# Fitting a nanobody to a Chloroflexota peptidase domain

A tryptophan on a loop, in a site it shares with arginines and prolines, is the landmark of this target, a Peptidase M15A C-terminal domain-containing protein from Chloroflexota. The sequence shown may be just one domain of it. All structures and outcomes here are computed, so stronger and weaker refer to predictions and never to measured affinities.

Target: MQADAEPGATERAQPSGGDAGDSSDLVCRRPVEDYGRVTLNGETLNRRTLGMLETAMALYAGPADLKRVAQGSYTDAVEGSFGTHAGGGAVDLSIRNPAAPAERLYDEVPALLRALRQAGFAAWYRDWDEVFPGSVPHIHAIAVGDAELSPAARRQLDGPAGYFRGFNGLPLDPPVADAWGGPLVCPWMAEPVVDRGRR

Starting nanobody (VHH): QVQLVESGGGLVQPGGSLRLSCVDSRSILSKYTSNWYRQAPGKERELVAALSDEGITKYADSVKGRFTISRDNAKNTVYLQMRDLKPEDTAVYYCNLLDGETFKALPWGQGTQVTVSS

Folding the sequences together gives this model.
């Protein structure tokens, strides 16, 4: 004789809606428009991008470190980057395991890209030699809506091979399709940029 | 001061062999992609061979099957074994270490001259 009736009604403490730990509140969260510069892992980016990376980290439950920036913004230091990092919003992220840095976390790439896209980035995995001969695997990400994007970064979003057209952003002919589920369009991405047109 | 030092070049007859070396006393080779480039007079520098930080090798079509890139982490040395050398292999050879995290390269060395002539 078993009485397995669980008193579910008494165990259902009413969780308050809008708990800060609820991941649905983080998906497509509007970024705070703060363009102050910060340094992370020796690289420059703006606070808007940092806040979006922190949102992506909260959405991601794996071992990778989304704040391990391999190449930041406001830089031309890597010639093979097509100028995409010359303005704000663009970052390259390491997929190395923080607990074992010689290891790359290839199996985490789908979850990392999903979290980044949910946080408002265009994001792609770049494989060995894909960017230039000798280049290494990483994630390339662009903060959508960043008012300080370089022209090259804007082309990777909206150009003929752009993220919002379902492509991988690289200037190839024919364009290469996005392999990671296509663009995620957050509601705030359809709104006008605050400092539009610089009058 | 960090410097890459290439050595092992020289004058050799067609069909001969040479082994180039590239030493960097300050680097941990396992964190770098190791590359060999060459530049012939009047030509642009071209990639000849690459060895990734994960051990993946890649070669220019013109040298596949004749050249082998390798490294010895204990000696901080990258090698290019060249066999069946041809006159078109005549060039100054440079090694290059590219950081596998940041894509930034160490400064170029002076290179080593390889001359293939009868």
């Amino acid at each position: 004789m078993q009485a397995d009736a669980e008193p579910g009604a008494t165990e259902r403490a009413q969780p308050s809606g809008g708990d800060a730990g609820d991941s649905s509140d983080l998906v497509c969260r509007r970024p705070v428009e703060d363009y102050g510069r910060v340094t992370l892992n020796g690289e420059t980016l703006n606070r808007r991008t940092l806040g979006m990376l922190e949102t992506a980290m909260a959405l991601y439950a794996g071992p990778a470190d989304l704040k391990r920036v391999a190449q930041g913004s406001y830089t031309d230091a890597v010639e093979g980057s097509f100028g995409t990092h010359a303005g704000g919003g663009a970052v390259d992220l390491s997929i190395r395991n923080p607990a074992a840095p010689a290891e790359r976390l290839y199996d985490e790439v789908p979850a990392l890209l999903r979290a980044l896209r949910q946080a408002g980035f265009a994001a792609w995995y770049r494989d060995w030699d894909e960017v230039f001969p000798g280049s290494v695997p990483h994630i390339h990400a662009i903060a959508v809506g960043d008012a300080e994007l370089s022209p090259a970064a804007r082309r990777q979003l909206d150009g003929p091979a752009g993220y919002f057209r379902g492509f991988n952003g690289l200037p190839l002919d024919p364009p290469v399709a996005d392999a990671w589920g296509g663009p995620l369009v957050c509601p705030w991405m359809a709104e006008p940029v605050v400092d539009r047109g610089r009058r | 001061q960090v410097q890459l030092v290439e050595s092992g070049g020289g004058l050799v007859q067609p069909g001969g062999s040479l082994r180039l070396s590239c030493v960097d006393s300050r680097s941990i080779l396992s964190k770098y992609t190791s590359n060999w480039y060459r530049q012939a007079p009047g030509k642009e520098r071209e990639l000849v061979a690459a060895l990734s930080d994960e051990g993946i090798t890649k070669y220019a079509d013109s040298v596949k099957g004749r050249f082998t890139i390798s490294r010895d982490n204990a000696k901080n040395t990258v090698y290019l074994q060249m066999r069946d050398l041809k006159p078109e292999d005549t060039a100054v050879y440079y090694c290059n270490l590219l950081d596998g995290e940041t894509f930034k390269a160490l400064p170029w060395g002076q290179g080593t001259q390889v001359t293939v002539s009868s």

Numbering runs sequentially along each chain, without an antibody scheme. In each round, a script edits the parent sequence, meaning the best nanobody so far, and the variant is compared with that parent.

## The charged patch and its neighbours

Problem 1. Glu101 in the binder's CDR3 forms salt bridges with target Arg68 and Arg96 and a hydrogen bond to Ser94. What does E101G do?

Solution. Predicted binding is weaker, and the variant has no reliable placement on the target. Glycine removes the charge and loosens the backbone, either of which could explain this. Glu101 stays.

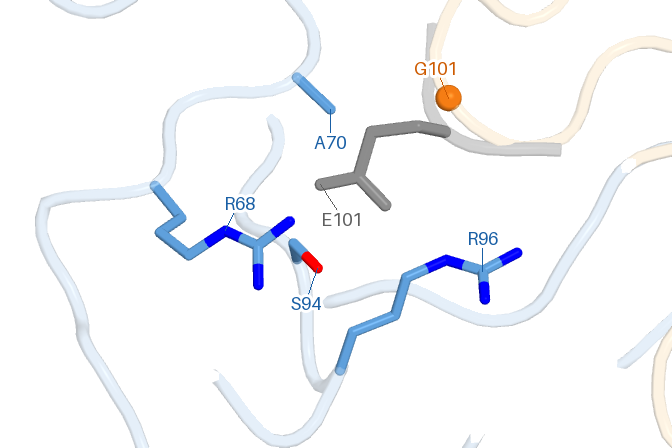
E101G near target Arg68, Ser94 and Arg96, with the old side chain gray, the new one orange and target residues blue. The close-ups each come from a single predicted structure, whose polar contacts are dashed; the text counts only contacts that most of the models share.

Problem 2. Binder Glu54, in CDR2, pairs with target Arg104, hydrogen-bonds to Tyr106 and rests against Tyr106 and Trp128. How does E54D compare?

Solution. It is a poorer predicted binder, with an uncertain pose. Aspartate keeps the charge but is one carbon shorter, so reach probably matters here. The edit is dropped.

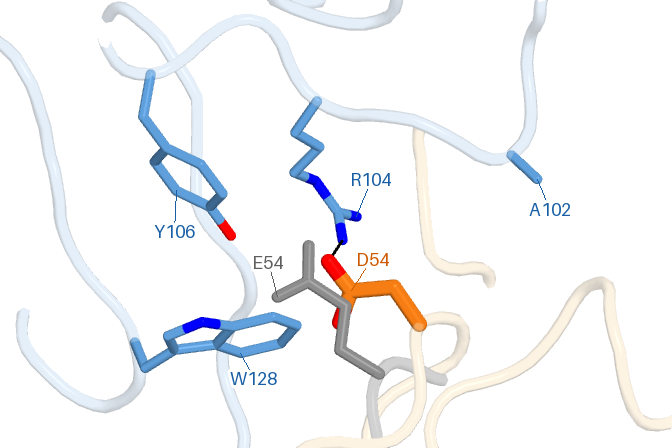
E54D with target Arg104, Tyr106 and Trp128.

Problem 3. Leu98 in the binder's CDR3 lies against target Phe132. What happens when L98F puts a ring there?

Solution. The variant is predicted to bind more weakly and finds no convincing pose. A rigid ring may be too bulky beside this target loop. Leucine remains.

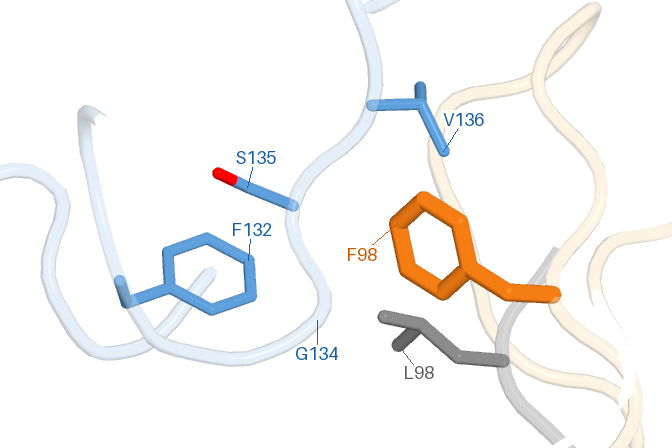
L98F beside target Phe132, Gly134 and Val136.

Problem 4. Binder Asp53, in CDR2, forms salt bridges with target Arg96 and Arg104. What follows from D53F?

Solution. Predicted binding weakens, and the docking is unreliable. Phenylalanine can stack on arginine but cannot balance its charge, which seems to be needed here. Asp53 is kept.

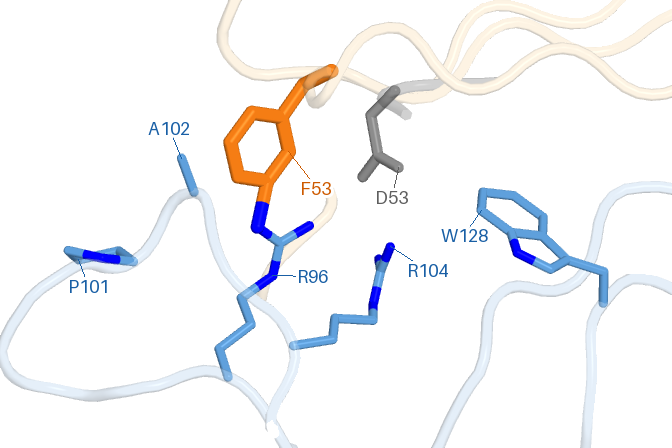
D53F with target Arg96, Arg104 and Trp128.

Problem 5. Thr102 in the binder's CDR3 only grazes target Ala70. How does T102V, swapping a hydroxyl for a methyl, fare?

Solution. It is a poorer predicted binder with no dependable pose, and is set aside. So faint a contact does not explain the result.

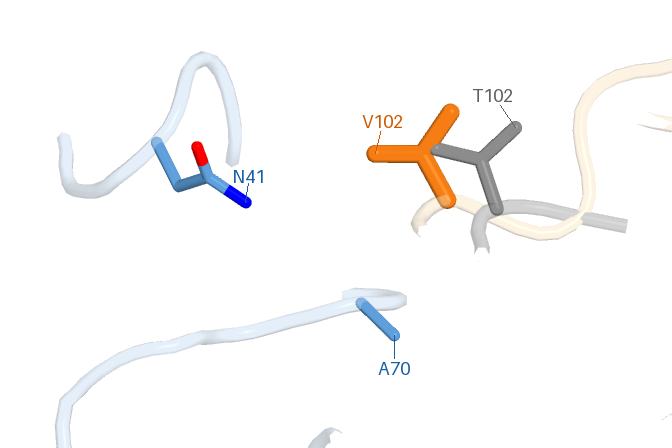
T102V near target Asn41 and Ala70.

Problem 6. Binder Gly100, in CDR3, hydrogen-bonds through its backbone to target Arg104. What is the effect of G100V?

Solution. Predicted binding is far stronger. Val100 gives up that bond and meets target Val136. Elsewhere, binder Thr33 gains a hydrogen bond to the backbone of target Gly134, while binder Ala50 and Lys58 settle against Trp128. Valine plausibly adds nonpolar contact and stiffens CDR3. This becomes the parent sequence.

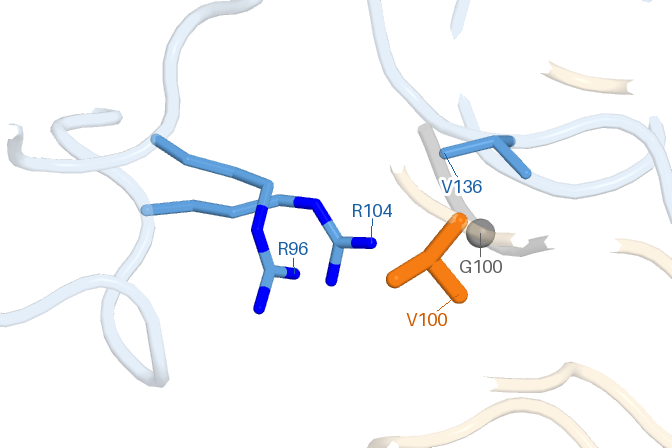
G100V among target Arg96, Arg104 and Val136.

## Around the target's tryptophan and proline-bearing loop

Problem 7. Binder Leu98 now touches target Phe132 and Val136. What does its isomer do in L98I?

Solution. The variant is predicted to bind more tightly. Ile98 sits against target Gly134, and binder Asn35 gains a hydrogen bond to the Pro133 backbone. Binder Lys58 loses contact with target Asp129, and binder Lys104 loses its salt bridge to Glu43. Branching nearer the backbone may suit the loop's shape. The edit is carried forward.

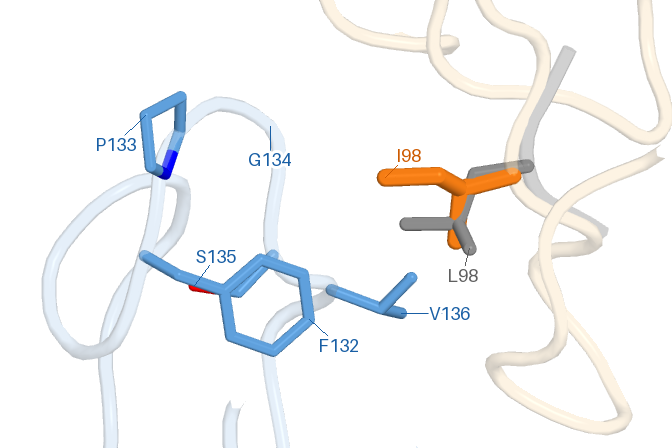
L98I along the target loop from Phe132 to Val136.

Problem 8. With binder Ile98 against target Gly134, what does the long, charged side chain of I98R bring?

Solution. It makes a poorer predicted binder. Arg98 reaches target Phe132, but the bond from binder Asn35 to Pro133 disappears. Together with the phenylalanine result, this suggests a preference for a compact aliphatic residue. Ile98 stays.

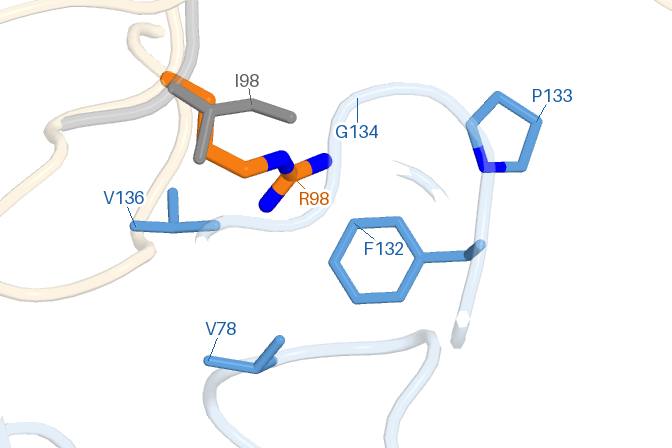
I98R with target Phe132, Pro133, Gly134 and Val136.

Problem 9. Ala50 in the binder's CDR2 touches target Trp128. How does A50L change things?

Solution. Predicted binding is weaker. Leu50 contacts Trp128 and Gly134, and binder Tyr37 gains a hydrogen bond to the Pro133 backbone. However, binder Thr33 and Asn35 lose their bonds to the loop's backbone, and binder Ile56 leaves Trp128. In this parent, the extra bulk seems to shift the loop's seating. Alanine is retained.

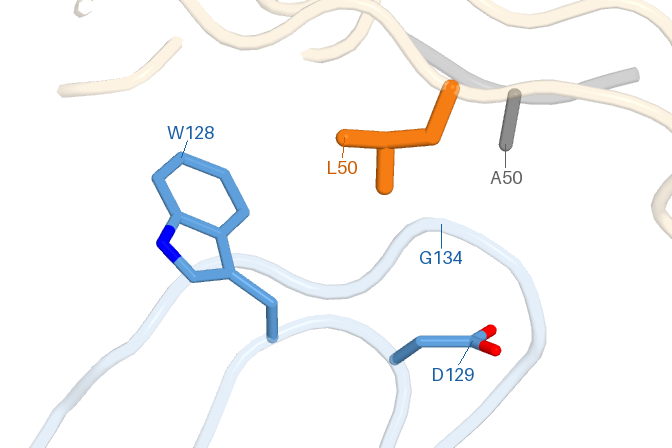
A50L near target Trp128, Asp129 and Gly134.

Problem 10. Binder Glu54 engages target Arg104 and Tyr106, while binder Val100 touches Val136. What comes of E54F+V100D?

Solution. The pair is predicted to bind far more weakly, with no trustworthy pose. One edit removes a salt-bridging acid and the other puts charge at a nonpolar contact, but their effects cannot be separated. Neither is kept.

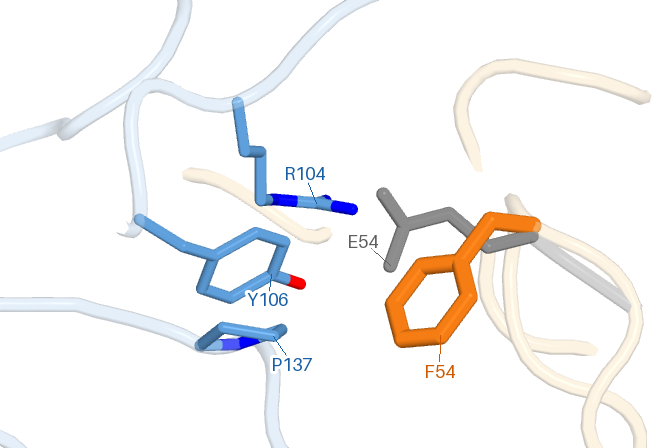
E54F, with the variant laid onto the parent's pose, near target Arg104, Tyr106 and Pro137.

Problem 11. Thr33 in the binder's CDR1 touches target Trp128 and hydrogen-bonds to the Gly134 backbone. What does T33W do?

Solution. It gives a better predicted binder. Trp33 preserves both interactions and also lies against Gly134, Val136 and Pro137. Binder Asn35 moves its backbone bond from Pro133 to Gly134, and Tyr37 bonds to Pro133, while binder Ala50 and Ser52 leave Trp128. The indole probably succeeds by covering a broad nonpolar surface while still donating a hydrogen bond. Trp33 joins the parent sequence.

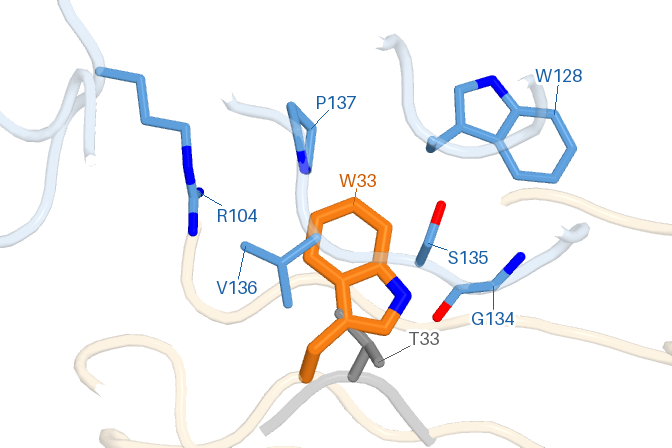
T33W with target Trp128, Gly134, Val136 and Pro137.

## CDR3 and its partners in CDR1 and CDR2

Problem 12. Binder Thr102 brushes target Ala70 and Val78. How does the larger side chain of T102F fare?

Solution. Predicted binding is much weaker, and no credible pose emerges. The contacts give little explanation, though both hydrophobic replacements failing hints that threonine's polarity or effect on loop shape matters. Thr102 stays.

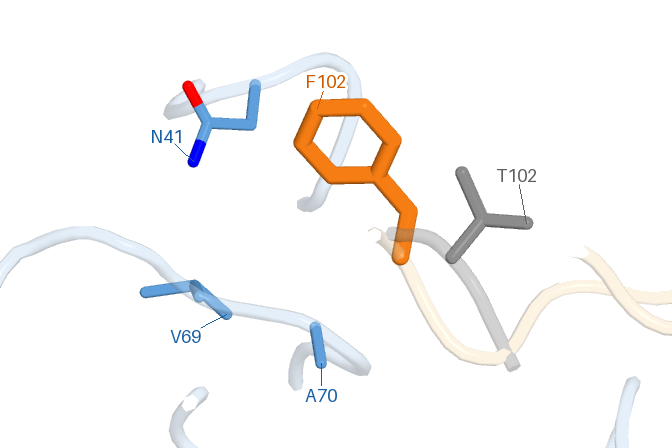
T102F near target Asn41, Val69 and Ala70.

Problem 13. Binder Ala50 now lacks a steady target contact, and binder Glu101 pairs with target Arg68 and Arg96. What results from A50L+E101D?

Solution. This variant is predicted to bind more tightly and becomes the parent sequence. Leu50 reaches Trp128, and Asp101 retains only the Arg96 salt bridge. Binder Trp33 gains contact with target Arg104, and binder Phe103 trades Val78 for Gln71. Leucine may fit differently now that Trp33 is present, or Asp101 may outweigh its earlier cost. Neither edit can be credited alone.

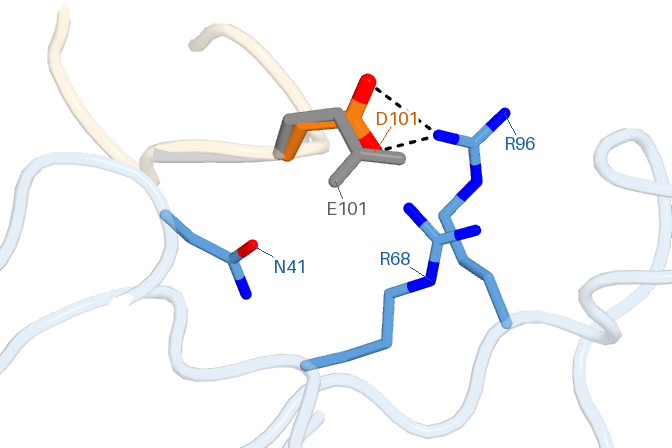
E101D with target Asn41, Arg68 and Arg96.

Problem 14. Phe103 in the binder's CDR3 nestles among target Ala70, Gln71, Asp92, Val136 and His138. What does the hydroxyl added by F103Y do?

Solution. The variant is a poorer predicted binder. Tyr103 keeps most of these neighbours, exchanging Gln71 for Val78, but gains no hydrogen bond. Its hydroxyl may be enclosed without a partner. Phenylalanine remains.

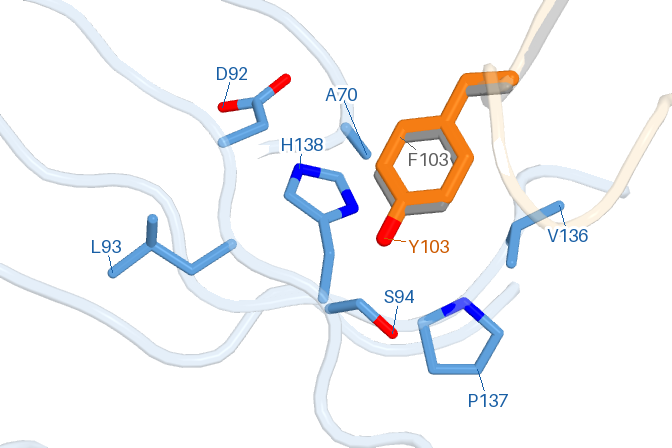
F103Y among target Ala70, Asp92, Val136 and His138.

Problem 15. Binder Trp33 touches target Arg104, Trp128, Val136 and Pro137 and bonds to the Gly134 backbone. What is the outcome of W33S?

Solution. Predicted binding is weaker. Ser33 touches only Trp128, binder Asn35 loses its hold on Gly134, and binder Leu47 leaves Trp128. New contacts from binder Tyr37 to Pro133, Leu50 to Gly134 and Ser52 to Trp128 apparently cannot replace the indole's coverage. Trp33 is kept.

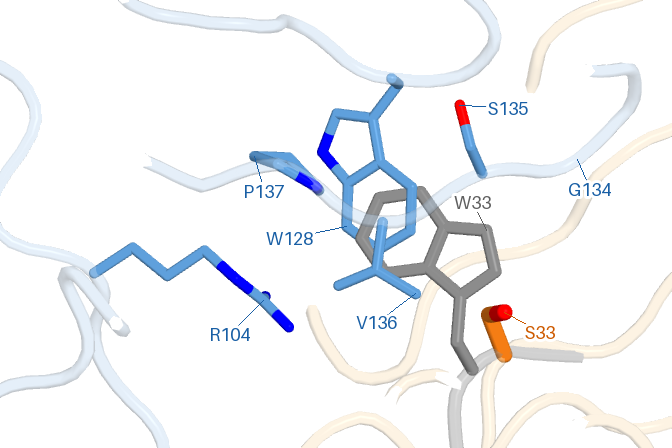
W33S with target Arg104, Trp128, Gly134, Val136 and Pro137.

## What this target wants

The best design comes from round 13 and carries T33W+A50L+L98I+G100V+E101D. Its modelled interface is confident, and its predicted binding is far stronger than the starting nanobody's.

Its sequence: QVQLVESGGGLVQPGGSLRLSCVDSRSILSKYWSNWYRQAPGKERELVALLSDEGITKYADSVKGRFTISRDNAKNTVYLQMRDLKPEDTAVYYCNLIDVDTFKALPWGQGTQVTVSS

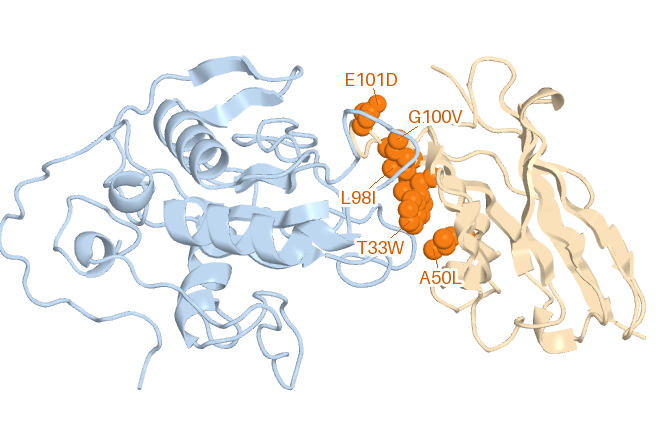
The whole final complex, with the target pale blue, the binder pale orange and side chains that differ from the start as orange spheres.

The predictions favor acids facing the target's arginines. Binder Asp53 pairs with Arg96 and Arg104, the longer Glu54 reaches Arg104 and Tyr106, and Asp101 pairs with Arg96.

They also favor close nonpolar cover of target Trp128 and the loop from Phe132 to Pro137. Binder position 33 does best with tryptophan, which joins Asn35 and framework Tyr37 in hydrogen-bonding to the loop's backbone. Binder Leu47, Leu50 and Lys58 lie against Trp128, although Leu50 is supported only alongside Trp33 and Asp101.

In CDR3, compact branched residues are preferred at 98 and 100. In the final model, Ile98 touches target Phe132 and Val136, and Val100 rests against Arg96. Position 103 favors a plain phenyl ring beside target Asp92 and His138.

The predictions argue against removing those acids, shortening Glu54, shrinking Trp33, putting phenylalanine or arginine at 98, or adding a hydroxyl at 103. They also disfavor hydrophobic replacements for Thr102, however little it touches the target.